Student: The target is an SRPBCC family protein from Rhodobacterales, with this sequence: MEFTTQQDIDAPSEFVFECLSDFQSFEKAALRRGADVQRVDNLAELGLGARWDVAFSFRGKSRDVSVELVEFAPSDKAAYRASGQGIEAVMGIELVPMSRSRTRMVTTVGMEAKTLSARLLLQSMKLAKGQIGKRFDGMMGDYAKQLGKRHAKRSA

The starting design is a minibinder of 83 residues: MIIKFFFSLLDSKEELKRATGSSYFHDKLDEKGFEKDDKEEVIKFLEKAIKAQKKKIKEKGKNNKNFKKFLKMLEDMYKELKQ

Predicted structure:
Amino acid sequence: MEFTTQQDIDAPSEFVFECLSDFQSFEKAALRRGADVQRVDNLAELGLGARWDVAFSFRGKSRDVSVELVEFAPSDKAAYRASGQGIEAVMGIELVPMSRSRTRMVTTVGMEAKTLSARLLLQSMKLAKGQIGKRFDGMMGDYAKQLGKRHAKRSA
Amino acid sequence: MIIKFFFSLLDSKEELKRATGSSYFHDKLDEKGFEKDDKEEVIKFLEKAIKAQKKKIKEKGKNNKNFKKFLKMLEDMYKELKQ
Repeated sequence: MEFTTQQDIDAPSEFVFECLSDFQSFEKAALRRGADVQRVDNLAELGLGARWDVAFSFRGKSRDVSVELVEFAPSDKAAYRASGQGIEAVMGIELVPMSRSRTRMVTTVGMEAKTLSARLLLQSMKLAKGQIGKRFDGMMGDYAKQLGKRHAKRSA
Repeated sequence: MIIKFFFSLLDSKEELKRATGSSYFHDKLDEKGFEKDDKEEVIKFLEKAIKAQKKKIKEKGKNNKNFKKFLKMLEDMYKELKQ
């Protein structure tokens, strides 16, 4: 099951990628939402194979998700694999410079079930794919708008 | 961002209930979780979910294509597991 969205950002691809790879800010934001994010790889520098364990409470149950950086090409593309709840999801982000100050961000999310229960869930999601896709597009659009504003403030 | 998308999927339960017509399936599946399966447990779950879906279609969903599509998906999975 796959979703794709495209967003134009008023910022250079280097700035966009810097924001996408700022995992310290991601960890901080997750903690404010009550999620525990711990980096669990032994890499000296951020790069391919960086991995995080995310623990959170959802509807009274403790939930765990593992996230791994599986593609890392600065200013060009990155991909993350999230595994948990019987589902493996891969989010691929590609940055296409439209000019020195404008970037097109193409985001694709693919999901595969690893359990029978998750397979049933994904089958039910196909019946609501349009609504889920619209929500995905809205989330990415909001993020793209935020990045453009952050860049504009930095340049002002 | 991938974490926020993952959370958004988990929050889609009510949308899925409306789209499929199956409250039993989604409530029980959410309660069970998705990480581990016992094949016999899933077979028994499917039997109950199929029964509930047939009842929903009979009572409220005779003309709802998505309710019928979901019933077929449940029945196809049940057949696959019973082989």

What is the site like?

Tutor: It combines strands bearing target residues such as F56, F58 and M91 with helices bearing L120, M125 and I132. Among these nonpolar side chains lie basic ones, including R59, R119 and R135. Every structure and binding outcome we discuss is a computational prediction, with no measurement behind it. Each variant is compared with the baseline, the best design up to that point.

Student: What does H26F do in the binder's second helix?

Tutor: It is predicted to be advantageous, and becomes the baseline. Histidine hydrogen-bonds to target S124. Phenylalanine gives up that bond but still rests against S124 and also reaches L121, so nonpolar contact seems to be worth more here than the polar link.

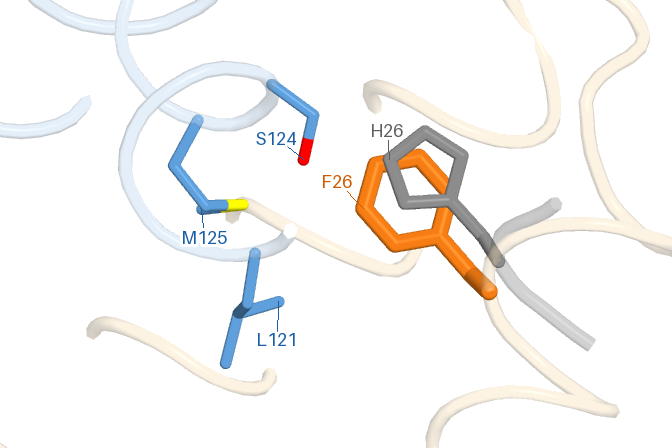
H26F beside target L121, S124 and M125, with the old side chain gray, the new one orange and target residues blue. The close-ups each come from a single predicted structure, whose polar contacts are dashed; the text counts only contacts that most of the models share.

Student: And M77F, in the fourth helix?

Tutor: This is expected to reduce affinity, so the baseline stands. The ring keeps target L120 but trades Q123 and S124 for L116 and R119. Farther away, binder F5 and L9 lose target I132, which may contribute.

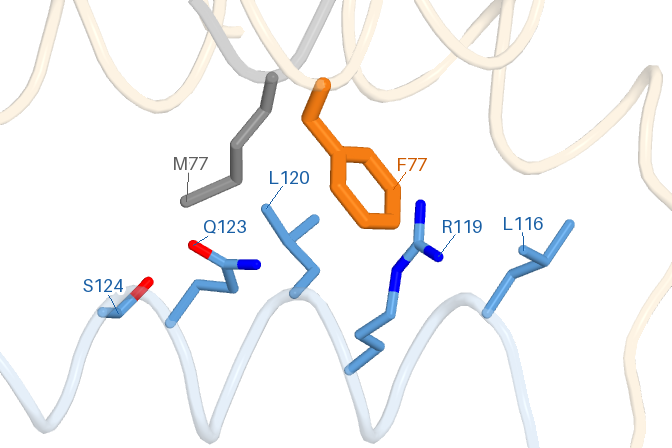
M77F with target L116, R119, L120, Q123 and S124.

Student: Suppose M77F comes with D11E, K13I and F34Y.

Tutor: That variant is more likely to bind, by the model, and all four mutations carry forward. In the first helix, E11 gains target F58, while I13 meets target M125 as lysine did, but without a charge. In the loop, Y34 retains only target S117, and in the fourth helix F77 lies against target R119, L120 and Q123. Since M77F alone is unfavorable, the gain presumably depends on its companions, though none can be singled out.

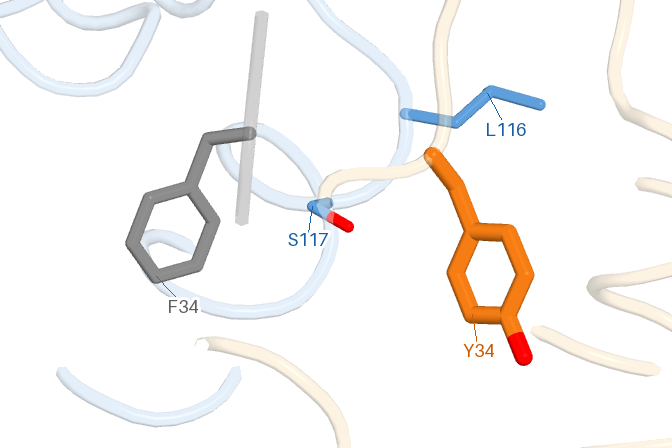
F34Y near target L116 and S117, with the old binder laid onto the new pose.

Student: How about F7L, E11S, I13K and N63K?

Tutor: Together they are predicted to be severely damaging, and are dropped. L7 still touches target F56 and F58, but S11 only grazes F58, and K13 puts a positive charge near target R59. Binder position 63 has no lasting contact either way. Repulsion and thinner packing are plausible causes.

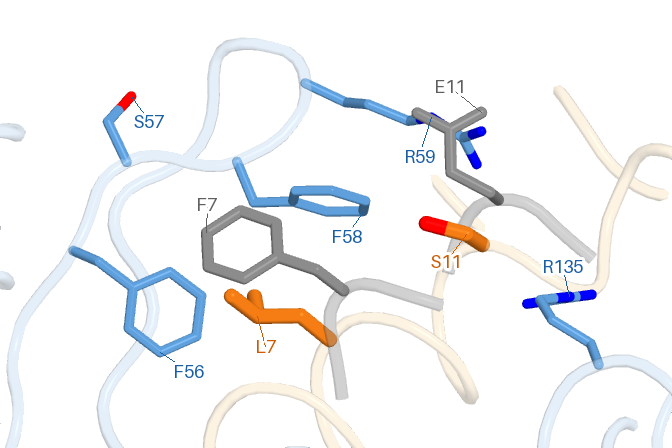
F7L and E11S with target F56, F58, R59 and R135.

Student: What happens with L10F alone?

Tutor: It is predicted to be tolerated, with no clear gain, so L10 stays. Both side chains reach from the first helix to target F56 and F58. The ring adds target R63, but binder E14 loses its salt bridge to target R59, perhaps offsetting that.

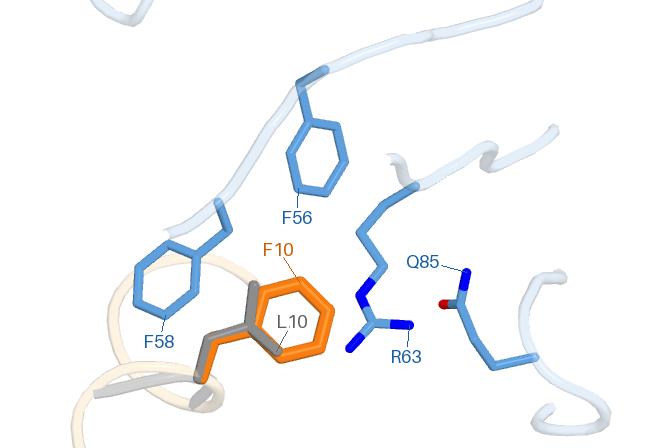
L10F among target F56, F58, R63 and Q85.

Student: What about F7Y, E14G, L29I and D30N?

Tutor: By the model, this variant is less likely to bind, and it is set aside. Y7 shifts from target F58 to R33 while keeping F56, and I29 preserves the contacts with target L120 and L121. Removing the two acids costs salt bridges to target R59, K61 and R63, a likely part of the penalty. Glycine may also loosen the first helix.

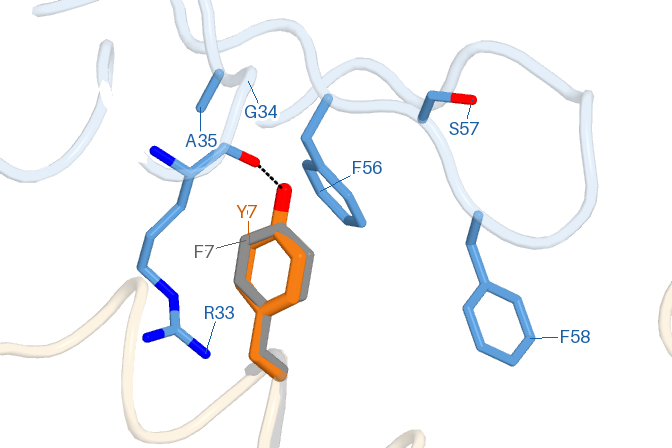
F7Y near target R33, F56 and F58.

Student: Does K36Q, in the loop after the second helix, change anything?

Tutor: Affinity is expected to stay about level, so the baseline keeps lysine. K36 has no consistent partner, whereas glutamine settles against target K114 and T115. That extra contact brings no evident benefit by itself.

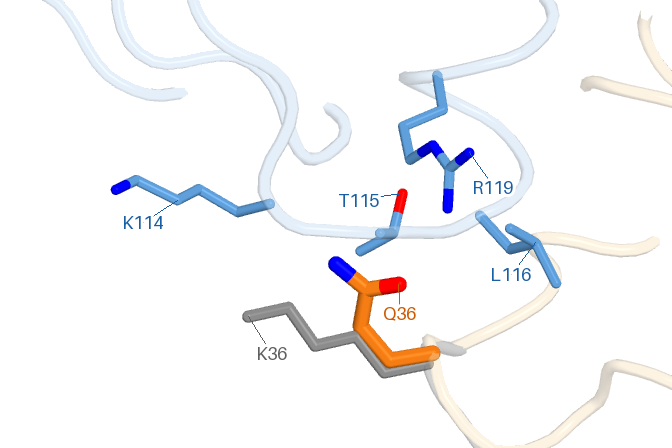
K36Q beside target K114, T115, L116 and R119.

Student: And L10K?

Tutor: Lysine is predicted to be tolerated, though it is not adopted. It loses target F56 but holds F58, probably through the hydrocarbon part of its chain, and binder D27 gains a salt bridge to target R59. Position 10 appears to accept quite different side chains.

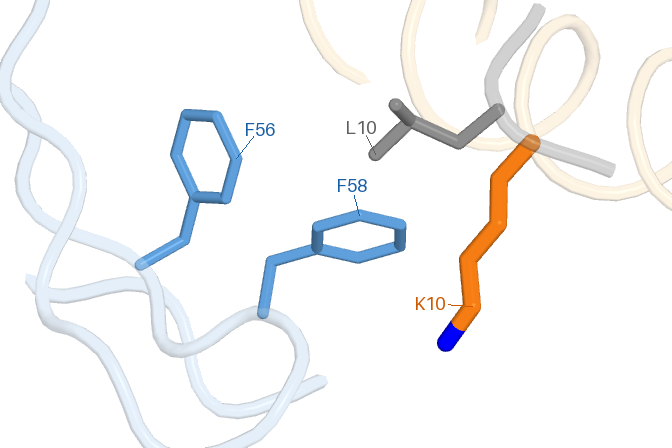
L10K with target F56 and F58.

Student: What follows from S12I, E15R, L16Q and E80D?

Tutor: The set is expected to reduce affinity and is not kept. I12 touches target Q131, I132 and R135 but lacks serine's hydrogen bond to R135. R15 replaces a salt bridge to that same arginine with a like charge. Q16 brings a polar group to target L127 and A128, and the shorter D80 no longer pairs with target R119. Lost charge pairing could explain much of this.

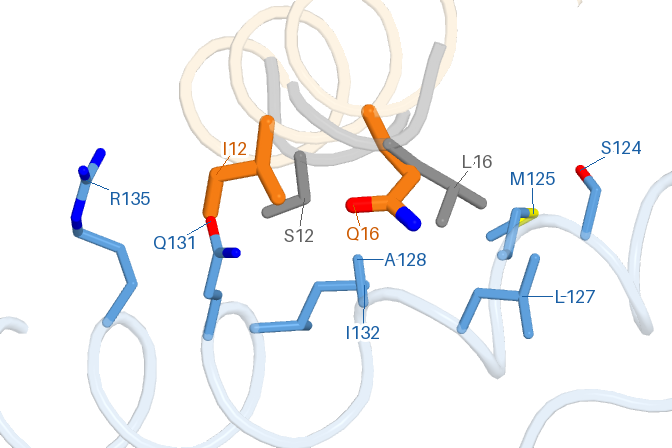
S12I and L16Q with target L127, A128, Q131, I132 and R135.

Student: How do F7L, L10I, D38L and F70V fare?

Tutor: They are predicted to be damaging, leaving the baseline as it is. L7 leaves target F56 and F58 for R33, and I10 keeps only F58. V70 still meets target L127, while loop position 38 stays out of regular contact. Poorer coverage of the two target rings is a reasonable suspect.

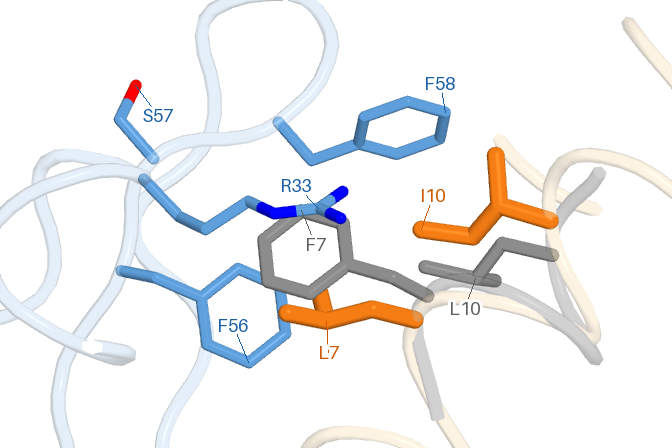
F7L and L10I near target R33, F56 and F58.

Student: Consider S8Y, E15Q, L29Y and F45I.

Tutor: This variant is far less likely to bind, by the model, and is discarded. Y8 gains a hydrogen bond to the backbone of target I132, but Q15 forfeits the links to target Q131 and R135. Y29 moves from target L120 and L121 to S117, and I45, in the third helix, loses target L120. Both charge pairing and nonpolar packing seem to suffer.

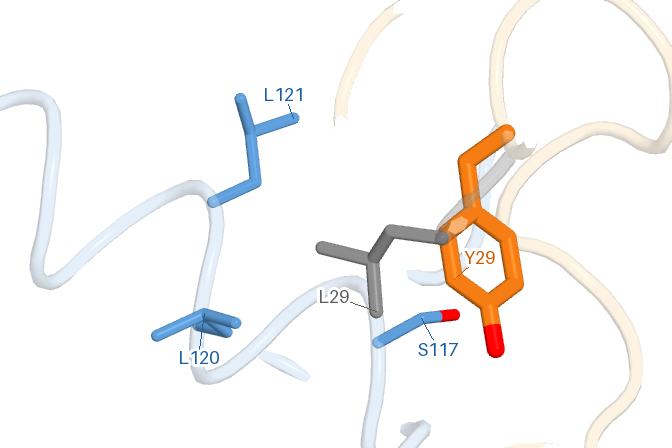
L29Y with target S117, L120 and L121.

Student: What of M1Q, F7V, E15I and E35Q?

Tutor: They are expected to reduce affinity sharply, so none is retained. Q1 keeps target M91 and Y143 but loses M140, and places a polar amide in greasy surroundings. I15 cannot form the salt bridge to target R135. V7 still touches target F56 and F58, and binder position 35 remains marginal. The contacts point toward positions 1 and 15, without isolating either.

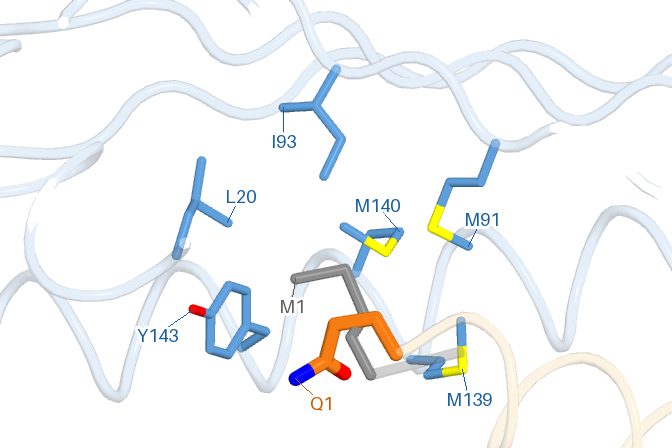
M1Q among target M91, I93, M139, M140 and Y143.

Student: And K4S, in the first helix?

Tutor: It is predicted to be tolerated without improving matters, so K4 remains. Lysine leans on target M139 but sits near the positive R33, whereas serine hardly reaches either. Relief from repulsion may balance the lost packing.

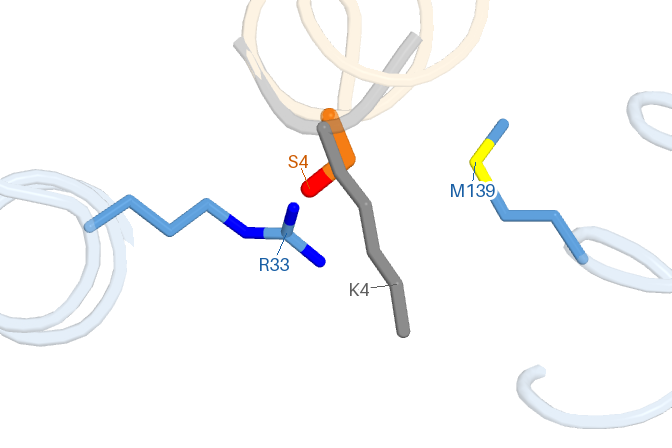
K4S with target R33 and M139.

Student: What if L10K is combined with S12D, S22A and E35G?

Tutor: By the model, the variant is about as likely to bind as the baseline, which stays. D12 turns a hydrogen bond to target R135 into a salt bridge, and K10 again holds only target F58. Binder positions 22 and 35 make little or no contact. Elsewhere, binder L9 and I13 lose target I132 and M125 respectively, possibly cancelling any gain.

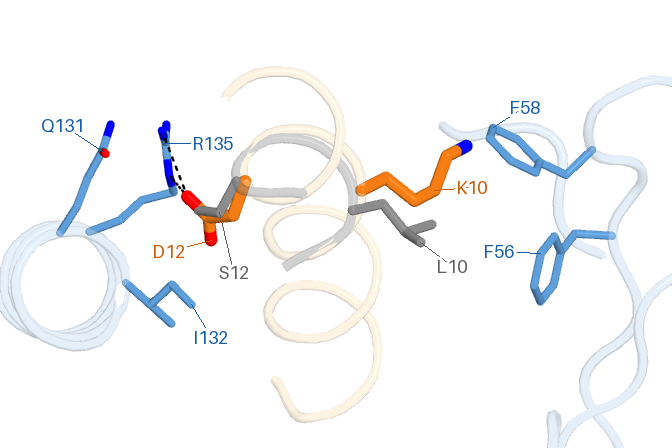
S12D and L10K with target F56, F58, I132 and R135.

Student: What comes of F6L, S8N, Y34F and K36Q?

Tutor: The combination is expected to enhance affinity and becomes the baseline. L6 keeps target V65 while releasing A82, and N8 engages target R135 with a hydrogen bond involving the backbone. The restored F34 forms backbone-to-backbone hydrogen bonds with target L116 and S117, and Q36 bonds to the backbone of target K114. A better-seated loop may help, but K36Q alone makes little difference, and no single mutation can claim the gain.

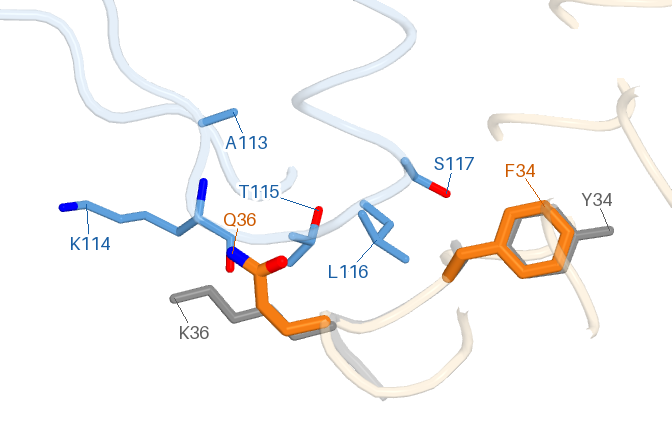
Y34F and K36Q along target K114, T115, L116 and S117.

Student: How about I13F, D30E, K69T and F77H?

Tutor: That set is predicted to be damaging and is left behind. F13 adds target L121 and S124, and T69 rests on target L127. E30 keeps the salt bridges to target K61 and R63 but loses a hydrogen bond to Q85, while H77 loses target R119 and Q123, keeping just L120. The losses apparently outweigh the additions.

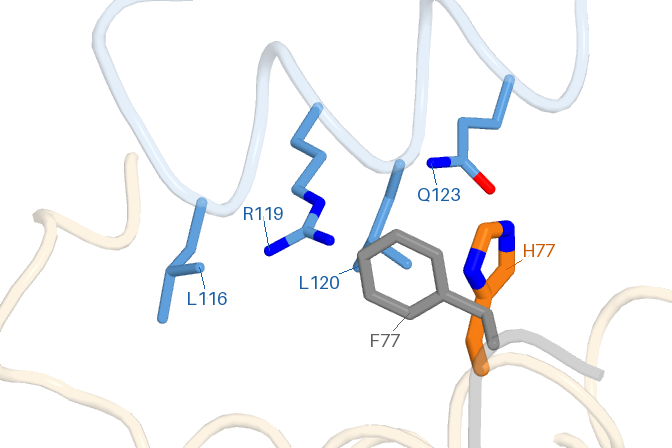
F77H near target L116, R119, L120 and Q123.

Student: And L9F, L29F, E35D and E80R?

Tutor: Binding is less likely, by the model, so the baseline holds. F9 adds target M111 and L122, F29 keeps the same partners, and D35 gains a backbone hydrogen bond with target S117. However, R80 loses the salt bridge to target R119, and binder F5 and L6 shed contacts, perhaps because the bulkier F9 displaces them.

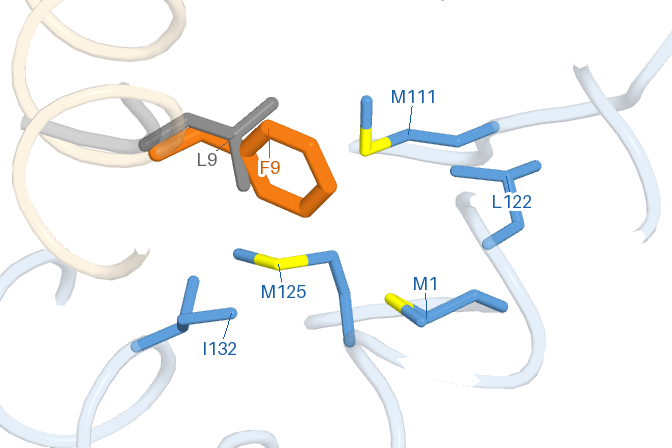
L9F among target M111, L122, M125 and I132.

Student: Which design is best overall?

Tutor: The one carrying F6L, S8N, D11E, K13I, H26F, K36Q and M77F, with position 34 back at phenylalanine. By the model it is far more likely to bind than the start, and its interface is predicted with confidence.

Its sequence is: MIIKFLFNLLESIEELKRATGSSYFFDKLDEKGFEQDDKEEVIKFLEKAIKAQKKKIKEKGKNNKNFKKFLKMLEDFYKELKQ

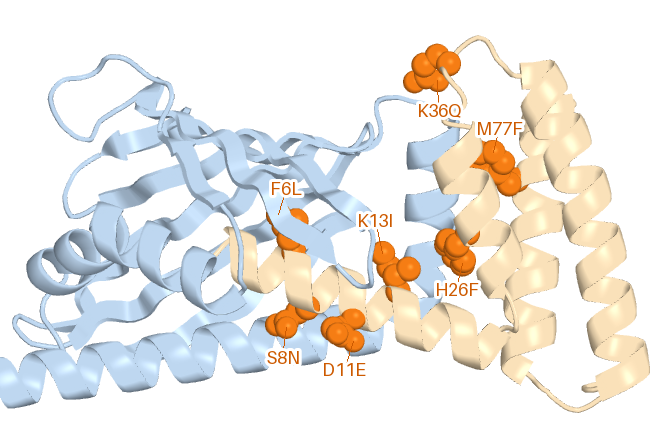
The whole final complex, with the target pale blue, the binder pale orange and side chains that differ from the start as orange spheres.

Student: So what does this target want from a binder?

Tutor: The predictions favor a nonpolar face on the first helix. Binder M1, I2 and F5 gather around target M91, binder F7 covers target F56 and F58, and binder L9 and I13 meet target M125. On the other helices, binder F26, L29, F45 and F77 cover the target stretch from L120 to S124. Only F26 shows its benefit as a single mutation, and F77 depends on context.

They also favor acids facing the target's bases: binder E15 with target R135, D30 with K61 and R63, and E80 with R119. In the loop, binder F34 and Q36 supply hydrogen bonds to the target backbone. Positions 4 and 10 allow some freedom.

The predictions argue against a polar residue at position 1, positive charges at 13, 15 or 80, and replacing F7, E15 or L29, although these warnings all come from combined mutations. Extra bulk is no sure gain either, as new contacts often come with losses elsewhere in the modelled interface.